# Mutating a helical minibinder against a TetR-type protein

The target is an HTH TetR-type domain-containing protein from Gammaproteobacteria. The binding site lies mostly on its helices and takes in parts of the adjoining loops.

Target sequence: MDKKSLLIETSLKLFYQDGIHAVGINHILATSGVAKKTLYNHFETKEALIQACVIERDKRFMNWLSQACQHAHSTSQFIEFFFNALDDWINNRVQALGEFRGCFFVNTSAEYSDLDNPIFQQCLQHKLKVKTYIENSLSAFTNDIGECQQLTDQLILLKEGVINSAFIMQDKQAALKAMKILKLSV

Starting binder, 70 residues: DEEIDRLLARVEEVAERSSNPSKVQHLRKLASLLRESAASGDPVFAGPIPRLMQKIRQLIAELEEEIAQQ

This is the structural model for those sequences.
Amino acid sequence: MDKKSLLIETSLKLFYQDGIHAVGINHILATSGVAKKTLYNHFETKEALIQACVIERDKRFMNWLSQACQHAHSTSQFIEFFFNALDDWINNRVQALGEFRGCFFVNTSAEYSDLDNPIFQQCLQHKLKVKTYIENSLSAFTNDIGECQQLTDQLILLKEGVINSAFIMQDKQAALKAMKILKLSV
Amino acid sequence: DEEIDRLLARVEEVAERSSNPSKVQHLRKLASLLRESAASGDPVFAGPIPRLMQKIRQLIAELEEEIAQQ
Repeated sequence: MDKKSLLIETSLKLFYQDGIHAVGINHILATSGVAKKTLYNHFETKEALIQACVIERDKRFMNWLSQACQHAHSTSQFIEFFFNALDDWINNRVQALGEFRGCFFVNTSAEYSDLDNPIFQQCLQHKLKVKTYIENSLSAFTNDIGECQQLTDQLILLKEGVINSAFIMQDKQAALKAMKILKLSV
Repeated sequence: DEEIDRLLARVEEVAERSSNPSKVQHLRKLASLLRESAASGDPVFAGPIPRLMQKIRQLIAELEEEIAQQ
């Protein structure tokens, strides 16, 4: 593994586990075994490294989500794959995302909460990408623009609720509960 | 990519000829999503793109049949 990738991998893991402000450059250097000079050759600032970690997490999340949902051939099947994927994640069955500790992007945006901050904007862009992915996927299966938009909003809001309940309330059944709630509201 | 461009052009040809505002609105929304997905370059949209194209072709065929009966 090249040094740049090792720094991103190490930093992303520590940031997700402990929070970004709690993890200093020296902690990252000690854990990764990379020299300080080498780190700064790749990342001029801690903020540059944080931004690279947000990009990397987005890539892993979107790849996982799309692979989990890619074979859906109906609205109903997409809903099932979507919540089963969330169920896998909150129950630590998704190696690429690591041990479940809530939403990295929510946690990061709370630490960089100024709307003009580039790190906050990256977290926003991740959330918008998820929404666009869901809307695009459902649009192929629906004959009504309003239905597609409403269902997209429902999946997004339920996803956020699932992650919050699974992490803070330790509700390992949250994704299956959300899927049942959505089916009862139809 | 060439197939996508050809399909998007066909969407506008059919939309201009149709007197069905609801289906035209739906067709143009799908075309917009296809254009955005194709331009994004993000691999996450590789799955949605073929399905979107199939739906667009279906709506075009429905509108063309309606136009023929005008």

The site runs along the target helix from Lys129 to Phe141, through a loop at Thr142 and Asn143, and into the helix bearing Ile145. Target residues between Met62 and His73 flank this stretch. The binder faces it with helices 2 and 3 and the loop between them.

All structures and effects described here are computed predictions, plausible but not verified by measurement. Each mutant is made from, and compared with, the baseline, meaning the best design so far.

## Gln25Met and Arg51Tyr

Q: What happens when the binder takes Gln25Met in helix 2 and Arg51Tyr in helix 3?

A: The pair is predicted to be damaging, so the starting design remains the baseline. There, binder Gln25 rests against target Ile145, while binder Arg51 hydrogen-bonds to the backbone of target Gln70 and lies against Phe141. The mutant cannot be placed reliably on the target, so its contacts offer no explanation, and neither mutation can be blamed individually.

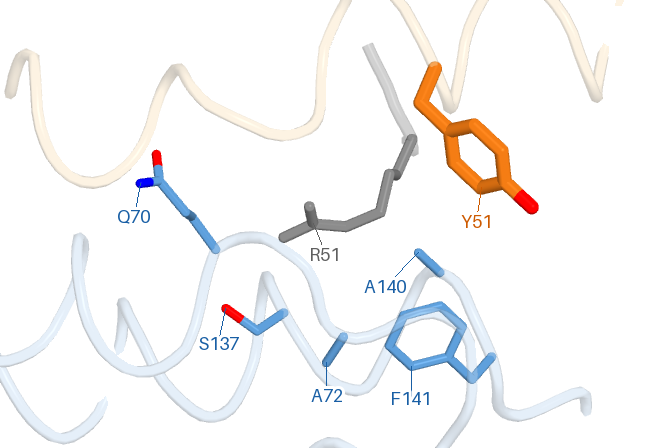
Arg51Tyr is shown with the old side chain in gray, the new one in orange, and target Gln70, Ala72, Ala140 and Phe141 in blue. Each close-up shows one of several predicted models, with close polar atoms joined by dashes; the discussion ignores those that don't recur across predictions.

## Pro48Asp

Q: How does Pro48Asp, in helix 3, affect the design?

A: It is predicted to diminish binding and is dropped. The proline sits against target Tyr133 and Asn136, whereas the mutant has no dependable bound arrangement. A charged carboxylate may be costly to strip of water in a spot that accommodates a compact nonpolar ring.

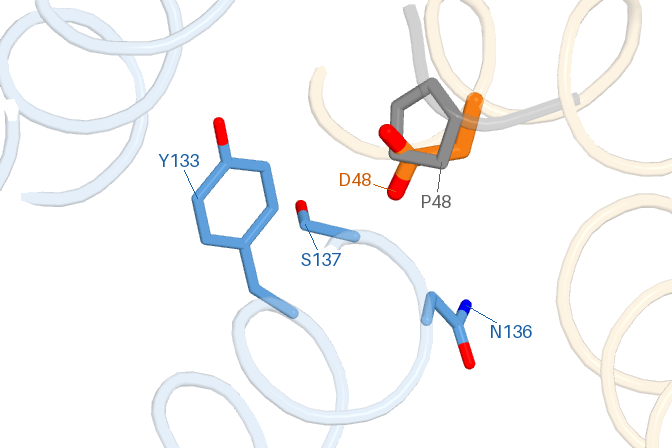
Pro48Asp is shown with target Tyr133, Asn136 and Ser137.

## His26Leu and Leu52Met

Q: What comes of combining His26Leu in helix 2 with Leu52Met in helix 3?

A: Together they are predicted to boost binding greatly, and both enter the baseline. Binder Leu26 touches target Asn143 and Ile145, just as the histidine does, but presents a wholly nonpolar surface that may suit the isoleucine better. At binder position 52, the contact moves from target Ser139 to Asn136, perhaps because methionine is longer and more flexible than leucine. Either mutation, or both, could account for the gain.

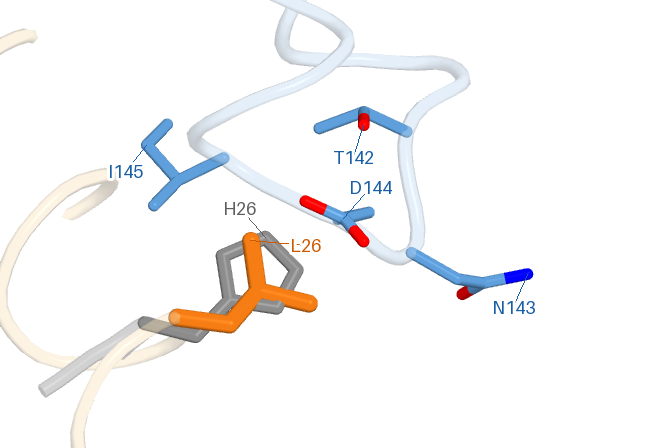
His26Leu is shown beside target Thr142, Asn143, Asp144 and Ile145.

## Leu30Val

Q: Leu30Val shortens a side chain in helix 2. What is the effect?

A: The mutation is predicted to be advantageous and is carried forward. Leucine presses against target Ser139, which valine only grazes, and elsewhere binder Phe45 gains contact with target Lys129. One reading is that the smaller side chain lets the binder settle more comfortably along the target helix.

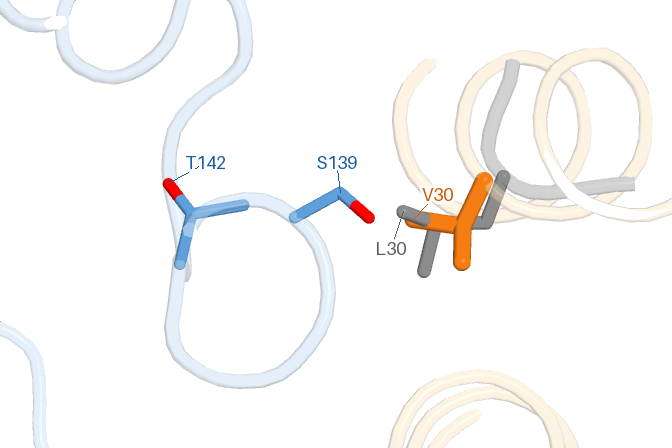
Leu30Val is shown with target Ser139 and Thr142.

## Leu33Asn

Q: What does Leu33Asn, which places an amide in helix 2, do?

A: It is predicted to be severely damaging, and the leucine stays. Binder Leu33 now lies against target Glu135; asparagine instead meets target Asn136 and hydrogen-bonds to Ser139. Although binder Val30 gains packing with that serine, binder Leu26 loses target Ile145, and binder Pro48 and Met52 lose target Asn136. The new hydrogen bond apparently fails to repay the loss of nonpolar packing.

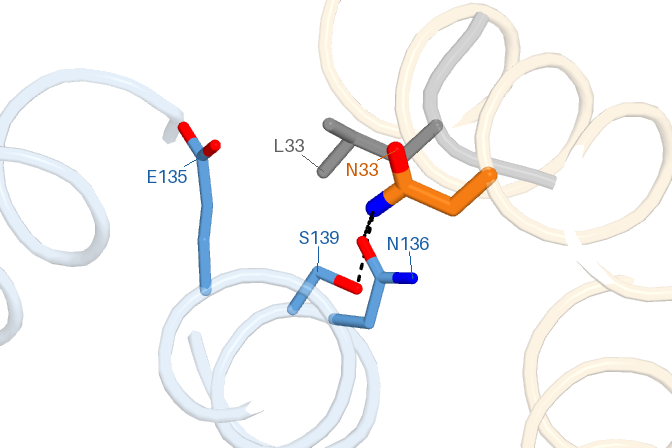
Leu33Asn is shown with target Glu135, Asn136 and Ser139.

## Gln25Glu and Leu33Asn

Q: How does Leu33Asn fare alongside Gln25Glu, also in helix 2?

A: This mutant is predicted to diminish binding sharply, and neither mutation is kept. Binder Glu25 retains the contact with target Ile145, and binder Asn33 again exchanges target Glu135 for Asn136 and Ser139. Binder Arg51 also loses a hydrogen bond to the backbone of target Ala72. Since Leu33Asn alone is enough for a large setback, little can be concluded about Gln25Glu.

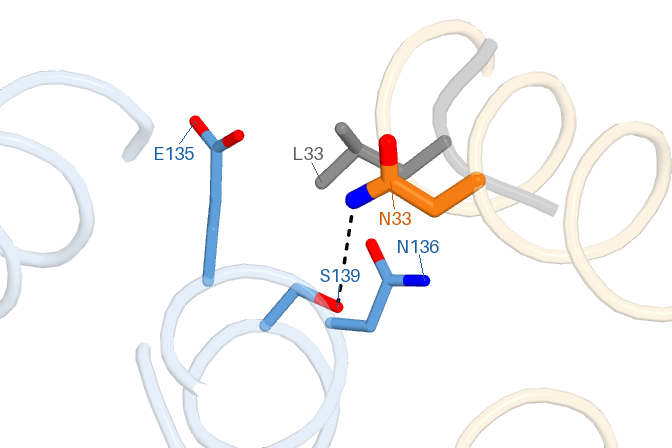
Leu33Asn in the double mutant is shown near target Glu135, Asn136 and Ser139.

## Lys55Asn

Q: What follows from Lys55Asn in helix 3?

A: It is predicted to be highly damaging, so the baseline keeps lysine. Binder Lys55 lies along target Ala140 and hydrogen-bonds to Asn143 and the backbone of Thr142 in the target loop. The mutant yields no trustworthy docked structure. Asparagine is uncharged and much shorter, and probably cannot reach across the alanine to those acceptors.

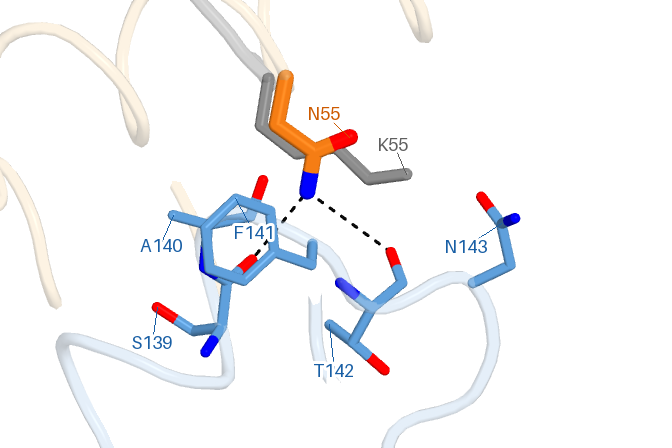
Lys55Asn is shown with target Ala140, Thr142 and Asn143.

## Val30Thr

Q: Val30Thr exchanges a methyl group for a hydroxyl in helix 2. How does the design respond?

A: The exchange is predicted to diminish binding greatly and is discarded. Valine's light touch on target Ser139 gives way to no persistent contact, while binder Leu26 loses target Ile145 and binder Phe45 loses target Lys129. As valine and threonine are similar in shape, polarity is the likely cause. A nonpolar residue here may help hold the binder's helices in position.

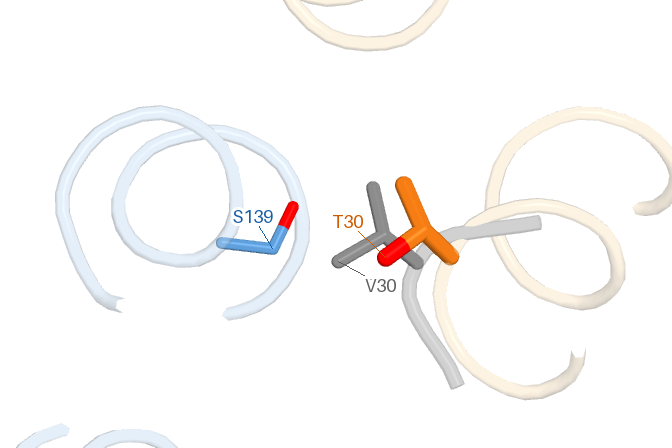
Val30Thr is shown with target Ser139.

## Lys29Tyr

Q: What is the result of Lys29Tyr, which replaces a charge in helix 2 with an aromatic ring?

A: It is predicted to be strongly advantageous and joins the baseline. Lysine forms a salt bridge with target Glu135 and touches Ile145. Tyrosine hydrogen-bonds to that glutamate and packs against target Glu135, Ile145, Cys148 and Gln149, although binder Leu26 gives up its contact with the isoleucine. The ring's broad surface, with a hydroxyl to partner the carboxylate, seems to be worth more than the salt bridge.

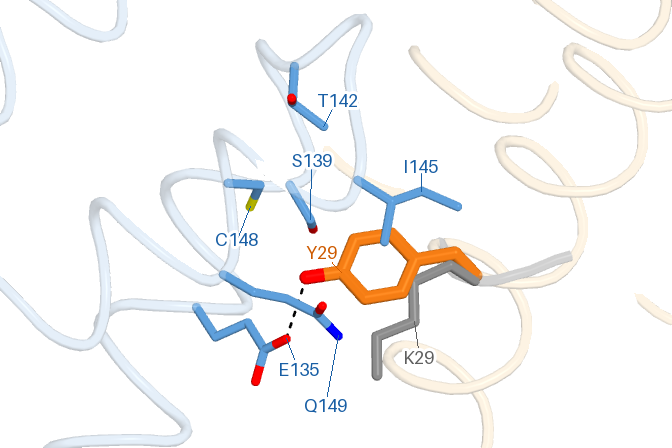
Lys29Tyr is shown with target Glu135, Ile145, Cys148 and Gln149.

## Leu33Asn on the Tyr29 baseline

Q: What does Leu33Asn do with binder Tyr29 one helical turn away?

A: It is predicted to be damaging, though less severely than before, and is not adopted. The asparagine hydrogen-bonds to target Ser139 and forfeits leucine's contact with target Glu135, while binder Tyr29 picks up contact with the serine. In both backgrounds, a nonpolar side chain appears to serve this position better than the amide.

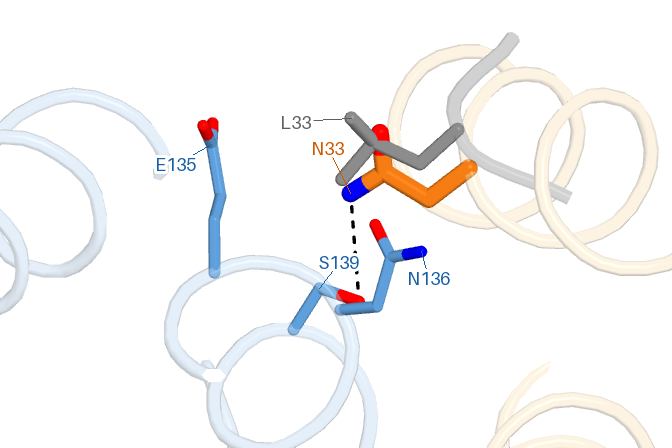
Leu33Asn is shown next to target Glu135, Asn136 and Ser139.

## Ala9Glu and Arg51Asn

Q: How do Ala9Glu in helix 1 and Arg51Asn in helix 3 perform together?

A: They are predicted to be tolerated, with no clear gain, so the baseline stands. Binder position 9 has no lasting contact with the target in either form. Binder Arg51 hydrogen-bonds to target His73 and the backbone of Gln70 and Ala72, and leans on Phe141; asparagine merely brushes target Ala72, Ala140 and Phe141. Binder Val30 gains packing with target Ser139. The arginine's hydrogen bonds may add little overall, perhaps because water can satisfy the same groups.

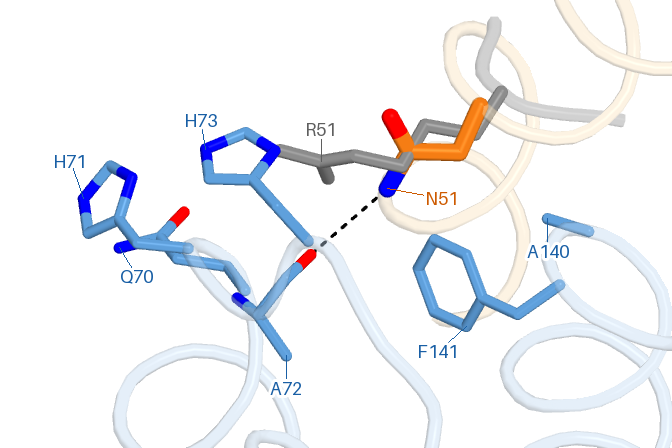
Arg51Asn is shown with target Gln70, Ala72, His73, Ala140 and Phe141.

## Leu26Phe and Phe45Met

Q: What happens with Leu26Phe in helix 2 plus Phe45Met in helix 3?

A: Predicted binding is essentially unchanged, and neither is carried forward. Binder Phe26 extends its contacts beyond target Asn143 to Thr142, Asp144 and Ile145. Binder Met45 covers target Lys129, Thr132 and Tyr133, as phenylalanine does. Among other shifts, binder Tyr29 loses target Gln149, and binder Asp42 approaches the similarly charged target Asp58. Gains and losses may cancel, but the two mutations' effects cannot be separated.

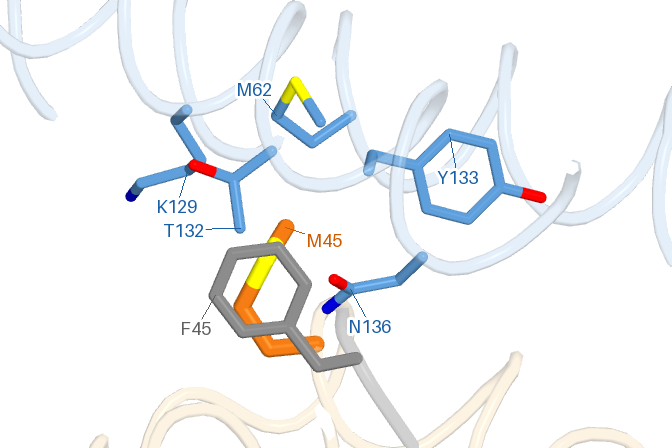
Phe45Met is shown with target Lys129, Thr132 and Tyr133.

## Glu12Pro

Q: What does Glu12Pro, in helix 1, do to the design?

A: It is predicted to be tolerated, leaving the baseline as it is. Neither residue engages the target consistently. Elsewhere, binder Arg51 gains packing against target His73 and loses its hydrogen bond to the Gln70 backbone. Proline usually destabilizes helices, so this neutral prediction is no assurance that folding is unaffected.

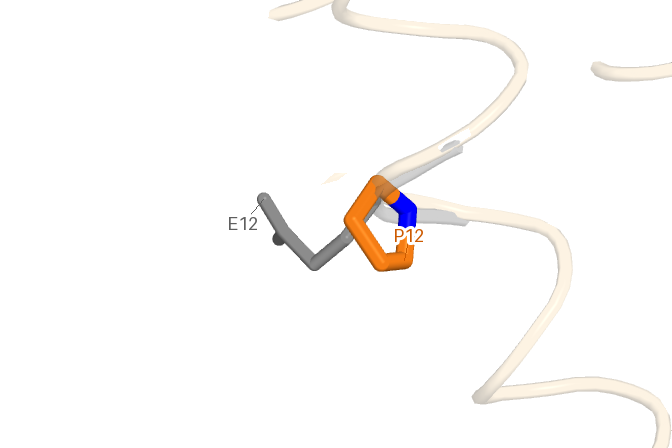
Glu12Pro is shown, with no target residue near enough to draw.

## Arg51Phe

Q: How does Arg51Phe, in helix 3, compare with the baseline?

A: It is predicted to diminish binding and is set aside. The ring rests on target His73 and Phe141 but makes none of arginine's hydrogen bonds, and binder Phe45 loses target Lys129. The missing bonds are not a sufficient explanation, since the tolerated mutant containing Arg51Asn lacks them too. More plausibly, a rigid hydrophobic ring fits poorly beside the target's polar backbone groups.

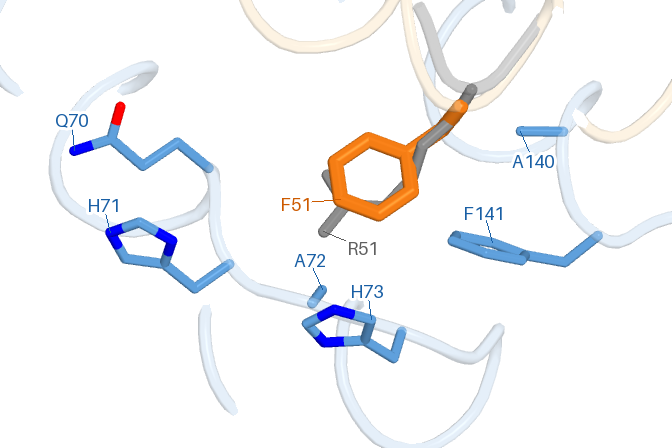
Arg51Phe is shown with target Gln70, Ala72, His73 and Phe141.

## Tyr29His and Arg51Ile

Q: What is the effect of Tyr29His in helix 2 together with Arg51Ile in helix 3?

A: The combination is predicted to be very damaging and is rejected. Binder His29 keeps only target Ile145, losing Glu135, Cys148 and Gln149. Binder Ile51 touches target Ala140 and Phe141 without arginine's hydrogen bonds, and binder Phe45 loses target Lys129. Both the smaller ring at 29 and the nonpolar residue at 51 could contribute, in unknown shares.

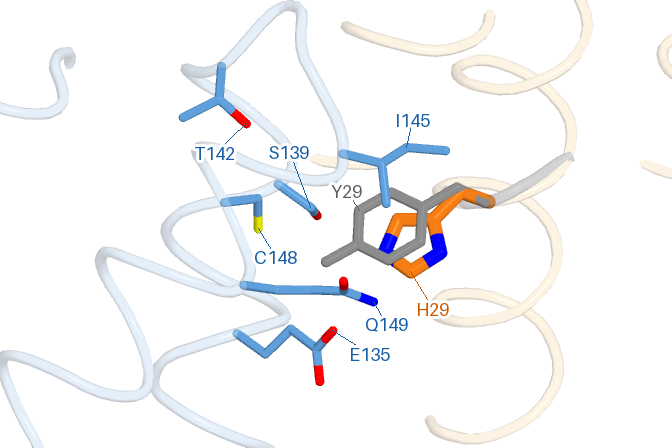
Tyr29His is shown with target Glu135, Ile145, Cys148 and Gln149.

## Arg51Asn

Q: What does Arg51Asn do on its own?

A: It is predicted to be tolerated without advantage, so arginine remains. Here the asparagine preserves a hydrogen bond to the backbone of target Ala72 and the contact with Phe141, but not the bonds to Gln70 or His73. Binder Val30 gains packing with target Ser139, while binder Asp42 loses packing with target Lys129. Neither arginine's length nor its charge seems essential.

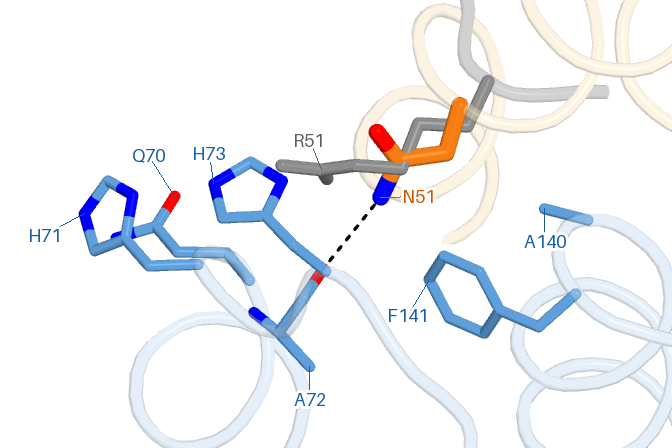
Arg51Asn is shown beside target Gln70, Ala72, His73 and Phe141.

## Ser32Gly

Q: Ser32Gly removes a side chain from helix 2. What follows?

A: The mutation is predicted to be neutral, and the baseline is unchanged. Neither serine nor glycine makes a sustained contact with the target, which probably explains the indifference.

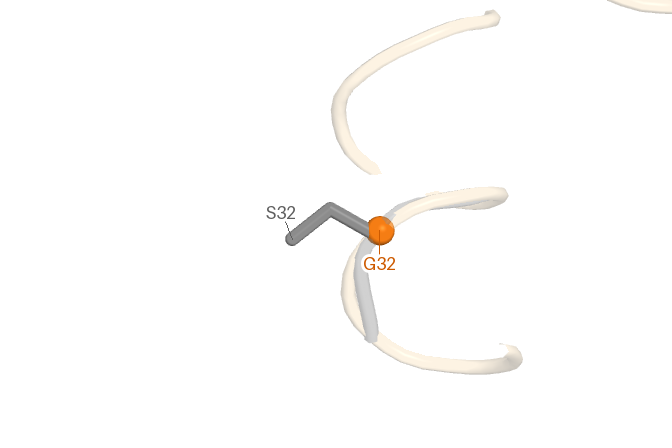
Ser32Gly is shown, with no target residue close enough to appear.

## Leu26Tyr

Q: How does Leu26Tyr, in helix 2, fare?

A: It is predicted to be tolerated but brings no clear gain and is not kept. Leucine touches only target Asn143. Tyrosine lies along the target from Thr142 to Ile145 and hydrogen-bonds to the Thr142 side chain and the backbone of Ser139 and Thr142. Meanwhile binder Tyr29 loses target Gln149, as it does in the mutant containing Leu26Phe. That loss, or the cost of removing water from polar groups, may offset the added contacts.

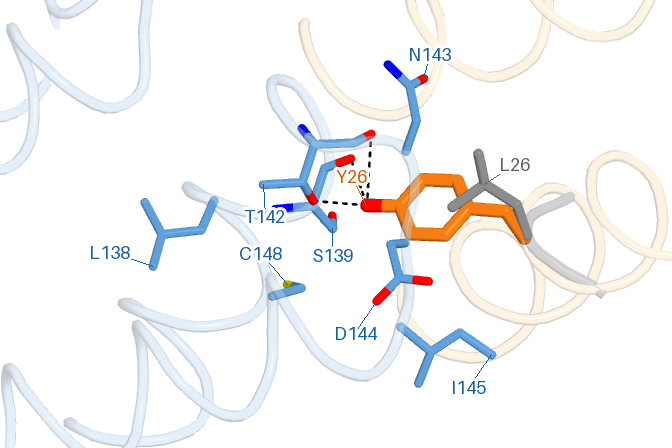
Leu26Tyr is shown with target Ser139, Thr142, Asn143, Asp144 and Ile145.

## His26Leu, Lys29Tyr, Leu30Val and Leu52Met together

The best design carries these four mutations and is predicted to bind far better than the start, with a confidently modelled interface.

Final sequence: DEEIDRLLARVEEVAERSSNPSKVQLLRYVASLLRESAASGDPVFAGPIPRMMQKIRQLIAELEEEIAQQ

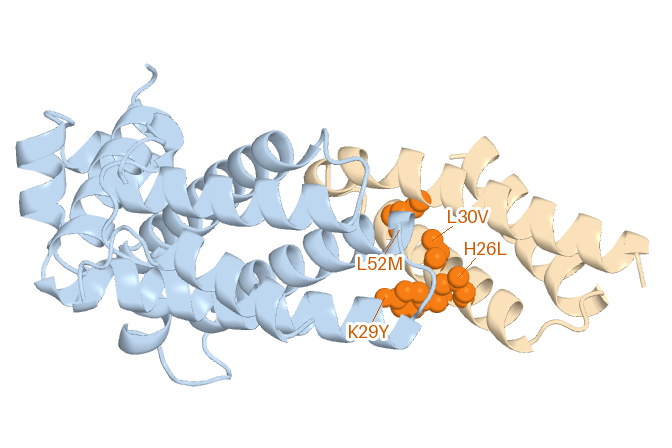
The whole final complex is shown with the target in pale blue, the binder in pale orange, and the side chains that differ from the start as orange spheres.

## What this target wants from a binder

On binder helix 2, the predictions favor tyrosine at 29, hydrogen-bonding to target Glu135 while covering Ile145, Cys148 and Gln149. They also favor nonpolar neighbors: leucine at binder position 33 and the smaller valine at 30. Binder Leu26 and Met52 are favored as a pair, and position 26 accepts an aromatic ring without evident benefit.

On binder helix 3, the predictions favor proline at 48 against target Tyr133 and Asn136, and lysine at 55 to reach target Thr142 and Asn143. Binder position 51 does best with a polar residue, either arginine or asparagine. The modelled interface also includes binder Asp42, Val44 and Phe45 around target Lys129, and binder Ser37 bonded to target Asn136, though none of these is mutated alone.

The predictions argue against threonine at binder position 30, asparagine at 33 or 55, aspartate at 48 and phenylalanine at 51. More broadly, they favor keeping well-fitted nonpolar side chains over adding hydrogen bonds for their own sake.